# Side-chain replacements in a nanobody against a sulfur carrier protein

The target is the sulfur carrier protein from *Fodinibius salinus*, possibly a single domain of it: MKKYRIGLLLSVHNDLMQISEDIVMELTVNGEQEKTEAETLQKLLQSFDIEHSEKGVAVAVNSTVIAREQWQDCQLNDGDKVEIIRATQGG

The starting nanobody, numbered sequentially along its chain like the target: QVQLQESGGGLVQAGGSLRLSCAASGSLSDDDTAGWYRQAPGKQREFVAISIDGGTGYAGSVKGRFTISRDNAKNTVYLQMNSLEPEDTAVYYCNVLRGARHYWGQGTQVTVSA

The two are predicted to dock like this:
Amino acid sequence: MKKYRIGLLLSVHNDLMQISEDIVMELTVNGEQEKTEAETLQKLLQSFDIEHSEKGVAVAVNSTVIAREQWQDCQLNDGDKVEIIRATQGG
Amino acid sequence: QVQLQESGGGLVQAGGSLRLSCAASGSLSDDDTAGWYRQAPGKQREFVAISIDGGTGYAGSVKGRFTISRDNAKNTVYLQMNSLEPEDTAVYYCNVLRGARHYWGQGTQVTVSA
């Protein structure tokens, strides 16, 4: 699907910005707006310094927790809401 | 296949407490992620609490009021809900994430009156 690319290609030319063929999305991470080229959850998490092997981290996309083994296959869409949940010991 | 059955829902006044239970068929393992979700009328289902890797995590709206716990001897997951607010009114679902698959219970209704 080239939906993101189409939207990027429609950017106003005189804004001195040309949308590259890289996919850029806007999504929410822990309530804050984030612009990213990450297409998968794993790539997004890497940009937050969260490696696949990091214990005690759960990640929800659109309010559903995504299995760690699916992070690399979880495709992100424009407008997605991502919650990074760092589990605490003591519970 | 994991079968889940919730119980403990009901009607409670604001400020009250409820404890939900979720009985799982078969053994839950440390590799299973246990959790609670809820769905209010007209809203999408949302994450509430998770038990993962020996720790716990919560949605911001319930943090400090809700506590997830697990009793391995009984294959049961609990959600203790304190200081309930009308906005907590929803059907609460138990969830087990095993591998890449979510298993869901049928849900239990929680209604918090003002």
């Amino acid at each position: 699907m080239k939906k993101y690319r189409i939207g990027l290609l429609l950017s106003v030319h005189n804004d001195l910005m040309q949308i590259s063929e890289d996919i850029v999305m806007e999504l929410t991470v822990n309530g804050e707006q984030e612009k990213t080229e990450a297409e998968t959850l794993q790539k997004l998490l890497q940009s937050f310094d969260i490696e696949h092997s990091e214990k005690g981290v759960a990640v929800a996309v659109n309010s559903t927790v995504i299995a760690r083994e699916q992070w690399q296959d979880c495709q992100l869409n424009d407008g997605d809401k991502v919650e990074i949940i760092r589990a605490t010991q003591g519970g | 296949q994991v079968q889940l059955q919730e119980s403990g829902g009901g009607l409670v006044q604001a400020g009250g407490s409820l404890r939900l239970s979720c009985a799982a068929s078969g053994s839950l393992s440390d590799d299973d992620t246990a959790g609670w979700y809820r769905q209010a009328p007209g809203k999408q289902r949302e994450f509430v609490a998770i038990s993962i890797d020996g720790g716990t995590g919560y949605a911001g709206s319930v943090k400090g009021r809700f506590t997830i716990s697990r009793d391995n001897a009984k294959n049961t997951v609990y959600l203790q809900m304190n200081s309930l607010e009308p906005e907590d009114t929803a059907v609460y679902y138990c969830n087990v994430l095993r591998g890449a698959r979510h298993y869901w219970g049928q849900g239990t209704q929680v209604t918090v009156s003002a």

All structures and outcomes here are computed predictions, and none has been tested by experiment.

## Round 1: G55→L

With G55→L in the binder's CDR2, predicted binding is reduced. The glycine only grazes target loop residues A87 and T88, and the leucine variant cannot be placed reliably on the target. A branched side chain may crowd this spot, or the CDR may need glycine's backbone freedom. The starting sequence remains the working design.

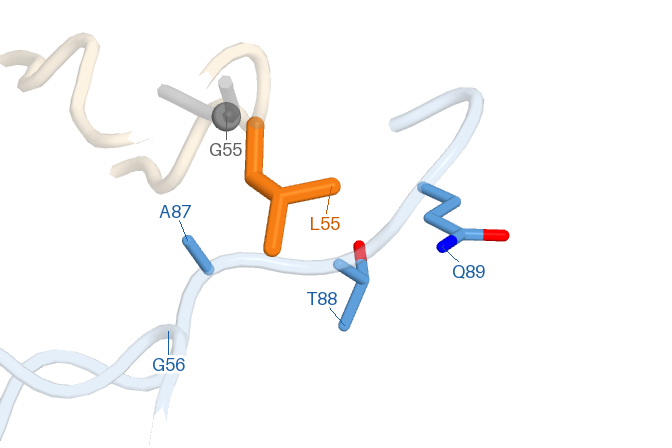
G55→L near target G56, A87, T88 and Q89, with the old side chain gray, the new one orange and target residues blue. Dashes in these pictures mark polar contacts in a single prediction; the text follows the consensus of the predictions, so the two can differ.

## Round 2: L97→W

The CDR3 replacement L97→W makes the modelled interface deteriorate sharply. Leucine rests against target A67, whereas the tryptophan variant finds no convincing binding position. The rigid indole ring is probably too large for the space beside this target loop, and L97 stays.

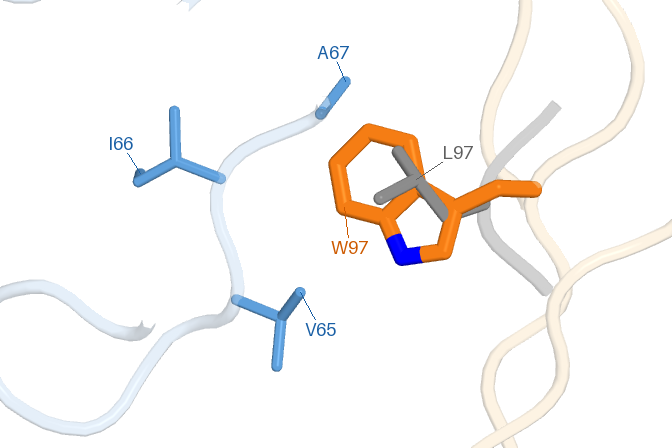
L97→W, laid onto the earlier design's pose, with target V65, I66 and A67.

## Round 3: I50→F

I50→F, in CDR2, is predicted to diminish binding greatly. Isoleucine makes a nonpolar contact with target V65, but with phenylalanine the placement of the nanobody becomes uncertain. Both residues are hydrophobic, so size or shape is the likelier problem. The working design keeps I50.

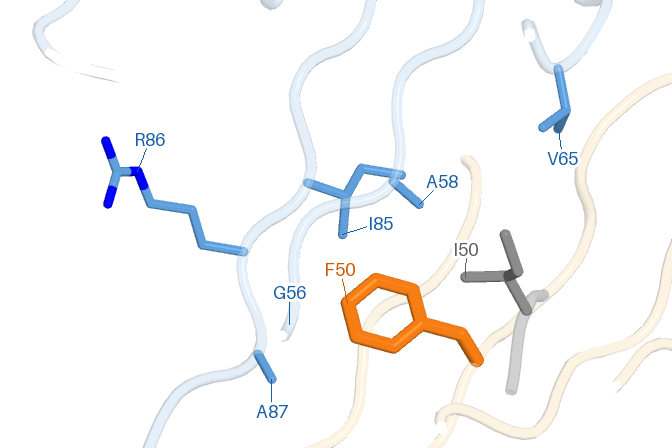
I50→F with target G56, A58, V65, I85, R86 and A87.

## Round 4: G99→R

Predicted binding is essentially unchanged by G99→R in CDR3. Glycine lies at the fringe of target A67 and E69, and arginine merely brushes E69. Despite their opposite charges, the two form no salt bridge in the model. The replacement is not carried forward.

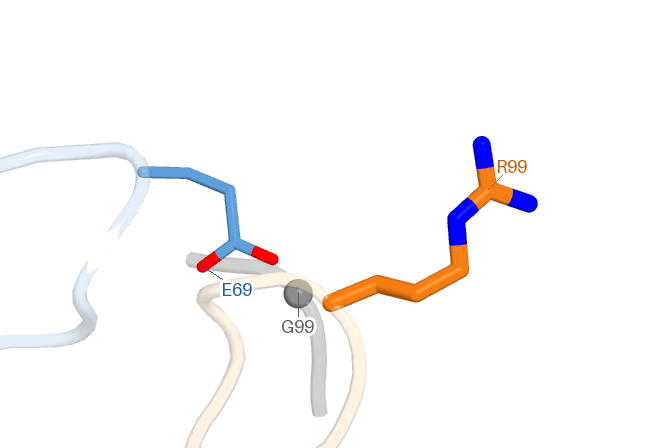
G99→R beside target E69.

## Round 5: I50→V, D53→H and L97→H

When I50→V and D53→H in CDR2 are combined with L97→H in CDR3, the modelled interface deteriorates. In the working design, I50 and L97 lie against target V65 and A67, while D53 hydrogen-bonds to the backbone of target G56 and forms a salt bridge with target R68.

The variant has no dependable pose. Shortening one nonpolar side chain, making another polar and removing a negative charge could each contribute, and all three replacements are dropped.

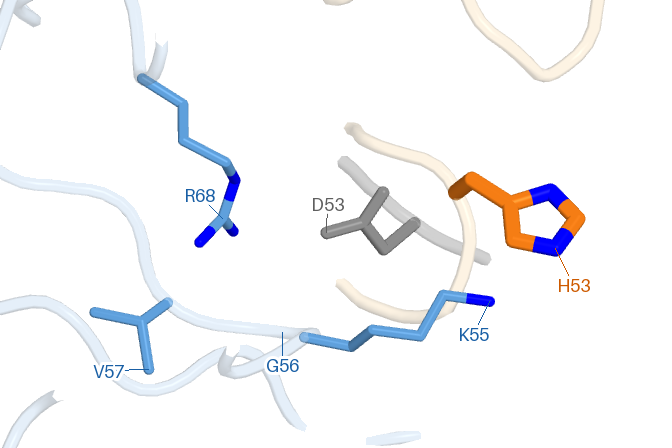
D53→H, laid onto the earlier design's pose, with target K55, G56, V57 and R68.

## Round 6: D53→F, G55→D and G99→R

Together, D53→F, G55→D and G99→R are predicted to diminish binding severely. No trustworthy complex emerges. Phenylalanine cannot reproduce the polar bonds of D53 to target G56 and R68, and aspartate adds bulk and charge near target A87 and T88. Since G99→R is neutral alone, suspicion falls on the CDR2 pair, though their effects cannot be separated. The working design is unchanged.

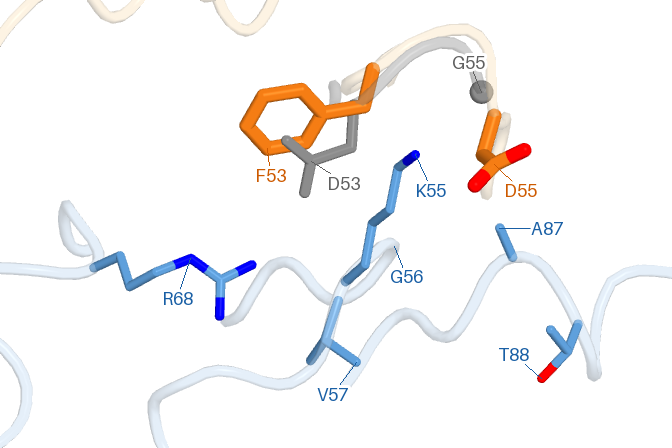
D53→F and G55→D with target K55, G56, V57, R68, A87 and T88.

## Round 7: A34→V, R98→Q and H102→Q

Predicted binding is reduced by A34→V in CDR1 combined with R98→Q and H102→Q in CDR3. Of the original residues, only H102 has a steady target contact, a hydrogen bond to the backbone of V65. The variant's position on the target is unresolved. Glutamine may fail to reproduce that bond, or the other replacements may disturb the nanobody's own structure. None is kept.

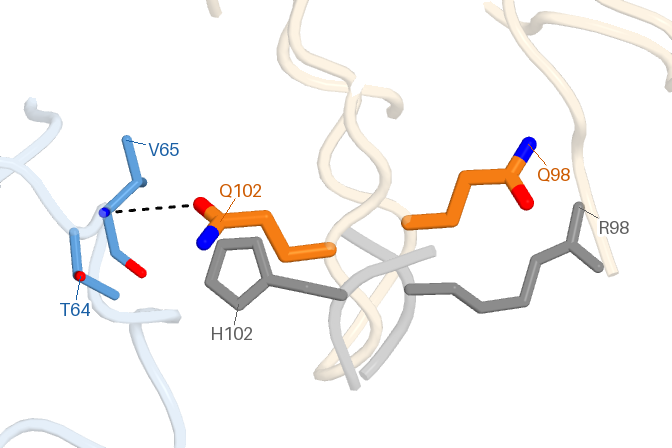
H102→Q and R98→Q with target T64 and V65.

## Round 8: T33→I

The modelled interface improves with T33→I in CDR1. Threonine makes no lasting contact, while isoleucine just reaches target A58 and V65. Elsewhere, binder F47 gains packing against target E83, and binder L97 against target V65, although the salt bridge from binder D53 to target R68 disappears.

The new direct contact is light, so the benefit may come from a more nonpolar side chain helping its neighbours settle. I33 enters the working design.

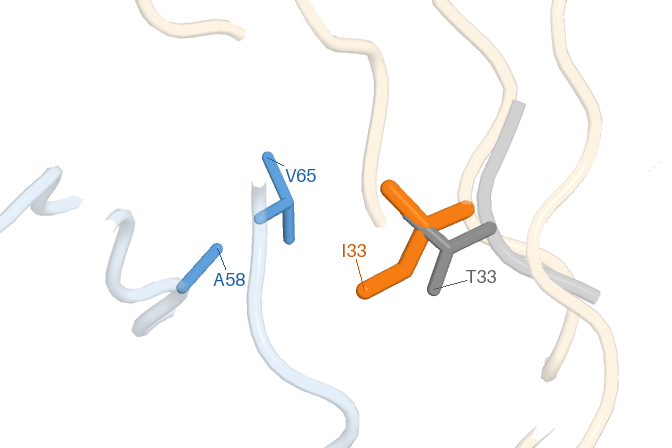
T33→I with target A58 and V65.

## Round 9: T56→S, Y58→H and G99→M

The combination of T56→S and Y58→H in CDR2 with G99→M in CDR3 is predicted to boost binding. In the working design, binder T56 only skims target R86, A87 and T88. Serine restores a backbone-to-backbone hydrogen bond with T88 that the starting design has, and its backbone also forms a further bond to that residue. Binder H58 gives up tyrosine's faint contact with target I85, and M99 hardly reaches target E69.

Losing threonine's methyl group may let the backbones approach more closely, but this round does not isolate that effect. All three replacements are carried forward.

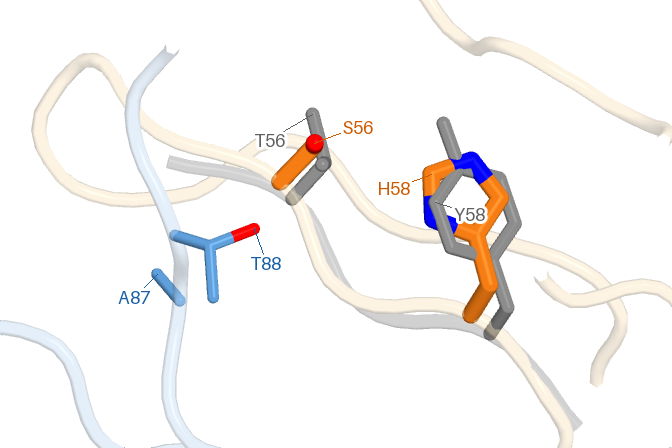
T56→S and Y58→H with target A87 and T88.

## Round 10: G55→T

G55→T causes the modelled interface to deteriorate markedly. Threonine presses against target A87, where glycine makes only glancing contact, but neighbouring binder S56 loses both hydrogen bonds to target T88. Even a modest side chain seems to disturb the backbone pairing, so G55 is retained.

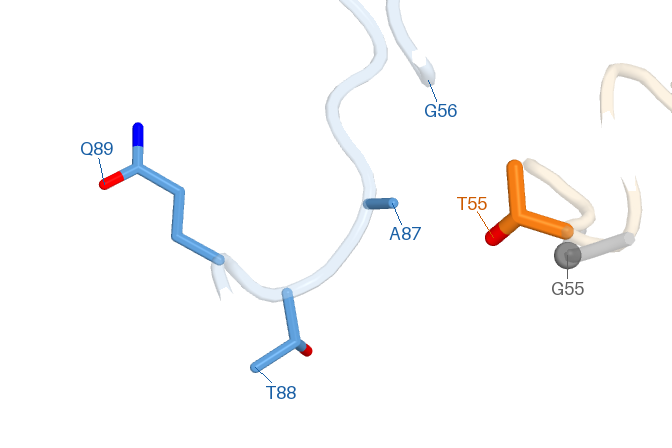
G55→T with target G56, A87, T88 and Q89.

## Round 11: I52→F

With I52→F in CDR2, predicted binding is greatly improved. Isoleucine packs only against target A58, whereas phenylalanine covers target G56, V57, A58, I85 and A87. Binder I50 also regains firm contact with target V65.

This patch spans two strands and their adjoining loops. Its glycine and alanines probably leave a shallow nonpolar hollow that a flat ring fills well. F52 joins the working design.

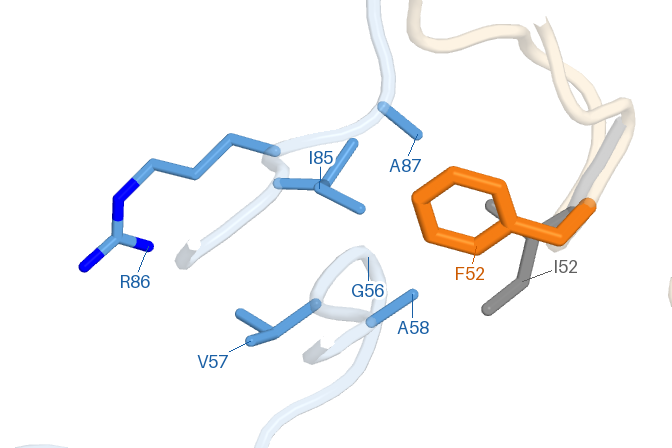
I52→F with target G56, V57, A58, I85, R86 and A87.

## Round 12: L97→F

Predicted binding is heavily reduced by L97→F. Leucine now sits against both V65 and A67 of the target, and the phenylalanine variant yields no credible pose. As with tryptophan, an aromatic ring appears to fit this site poorly. L97 remains.

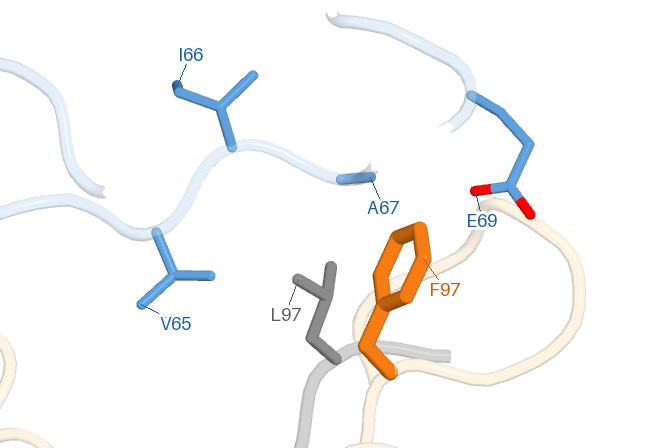
L97→F with target V65, I66, A67 and E69.

## Round 13: I33→V, D53→G and G57→V

The modelled interface deteriorates badly under I33→V, D53→G and G57→V. Beforehand, binder I33 and G57 lightly touch target V65 and I85 respectively, and D53 both contacts and hydrogen-bonds to target G56. Afterwards, the model cannot settle on a binding arrangement. Losing the aspartate's bond or altering the flexibility of CDR2 could be responsible, but the causes are entangled. The set is discarded.

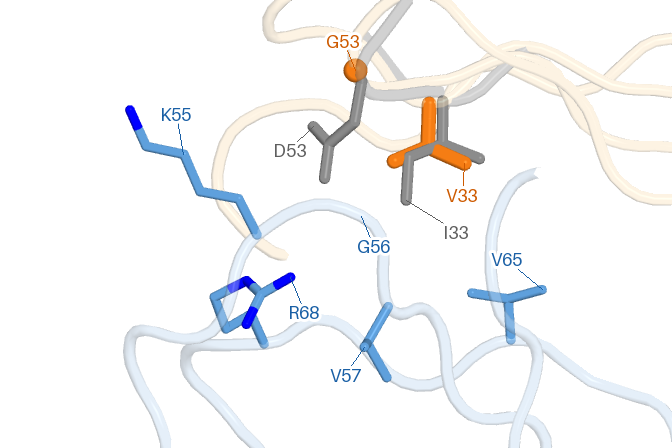
D53→G and I33→V with target K55, G56, V57, V65 and R68.

## Round 14: M99→G

Reverting with M99→G leaves predicted binding about the same. Glycine trades methionine's slight contact with target E69 for slight contacts with A67 and E69. Binder A100 gains packing and a hydrogen bond from its backbone to E69, with no clear net benefit. This suggests that methionine contributes little to the gain in round 9, although the working design keeps it.

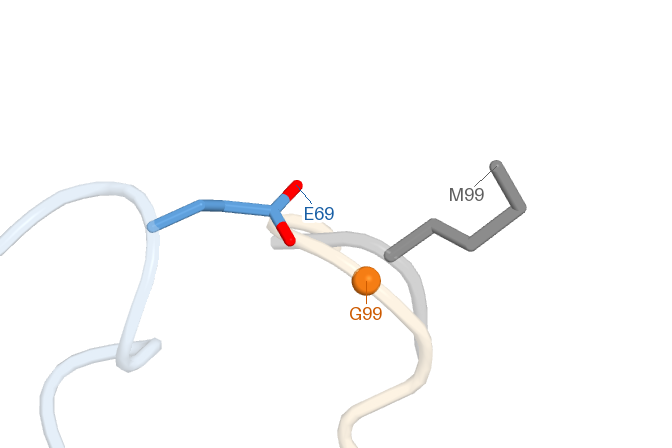
M99→G beside target E69.

## Round 15: A100→T

The modelled interface holds steady with A100→T in CDR3. Alanine rests on Q70 in a target helix, and threonine keeps that contact while also reaching target A67. The added contact brings no evident advantage, and A100 stays.

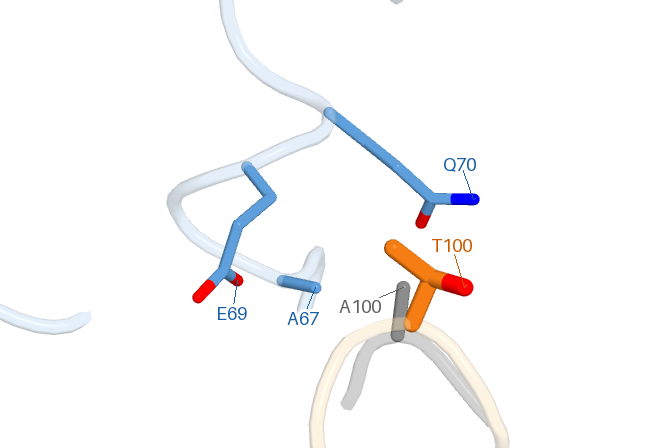
A100→T with target A67, E69 and Q70.

## Round 16: G55→H

G55→H is predicted to diminish binding substantially. Histidine packs against target A87 more closely than glycine does, but binder F52 loses its own contact with A87, and binder D53 no longer packs against target G56. The ring seems to gain its place at its neighbours' expense. The working design keeps glycine.

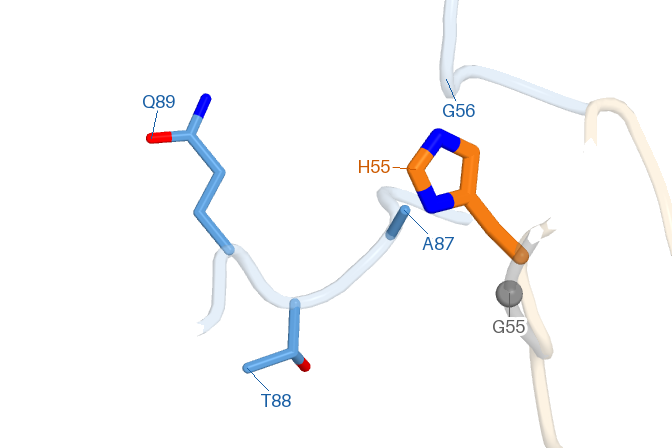
G55→H with target G56, A87, T88 and Q89.

## Round 17: F52→M

Predicted binding is reduced with F52→M. Methionine still reaches target V57, A58 and A87, but not G56 or I85. Binder D53 also loses its packing and hydrogen bond to target G56. A narrow, flexible chain apparently neither covers the patch nor supports the adjacent residue as well as the ring, so F52 stays.

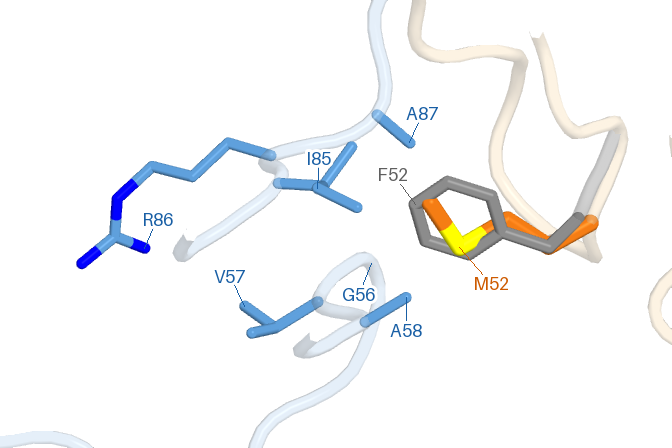
F52→M with target G56, V57, A58, I85, R86 and A87.

## Round 18: G55→L

On the present working design, G55→L makes the modelled interface deteriorate steeply. Unlike in round 1, the variant has a defined pose: leucine lies against target A87, which glycine only grazes, and binder H102 gains packing against target V65. These added contacts do not explain the decline. A strained CDR2 backbone is a possibility consistent with every replacement tried here, and G55 is kept.

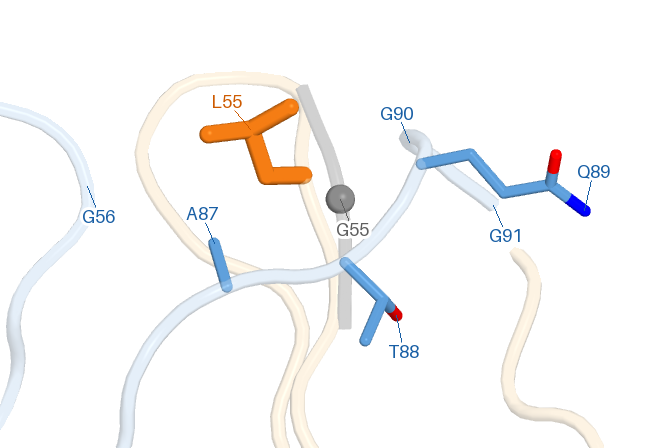
G55→L with target G56, A87, T88, Q89, G90 and G91.

## The final design and what this target wants

The best design is the one reached in round 11, carrying T33→I, I52→F, T56→S, Y58→H and G99→M. Its interface is modelled with confidence, and its predicted binding is greatly improved over the start.

Final sequence: QVQLQESGGGLVQAGGSLRLSCAASGSLSDDDIAGWYRQAPGKQREFVAISFDGGSGHAGSVKGRFTISRDNAKNTVYLQMNSLEPEDTAVYYCNVLRMARHYWGQGTQVTVSA

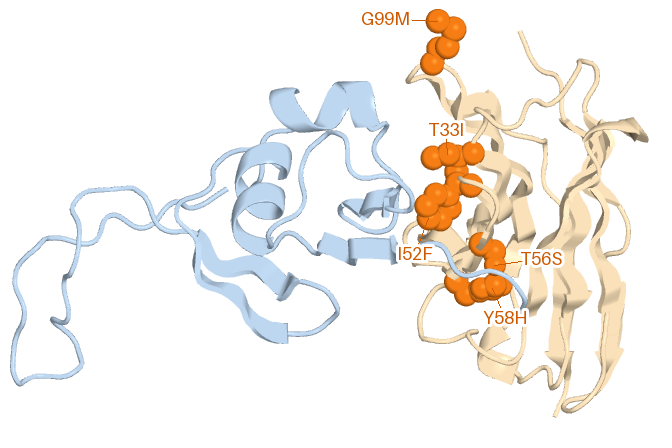
The final complex, with the target pale blue, the binder pale orange and side chains that differ from the start as orange spheres.

The predictions favor nonpolar side chains matched in shape to each site. Binder position 52 does best with phenylalanine, spread across target G56, V57, A58, I85 and A87. Around target V65, they favor aliphatic residues: I50, which also reaches target I85, L97, which also reaches target A67, and I33 at the edge.

Hydrogen bonds to the target's backbone surround this packing. Binder D53 bonds to G56, S56 pairs with T88, and H102 bonds to V65. D53 and H102 seem worth keeping, although they are only replaced in combinations, and the salt bridge to target R68 appears dispensable. The framework contributes too, though no round varies it: binder Y37 and Q44 bond to the backbones of target V65 and N62, while F47 pairs with the backbone of target S63 and lies against A60, E83 and I85.

Binder positions 99 and 100 tolerate the alternatives tried but offer no clear gain. The predictions favor keeping glycine at binder position 55 and avoiding aromatic rings at 50 and 97. Extra contact is not enough by itself, especially when it costs neighbouring residues their packing or hydrogen bonds.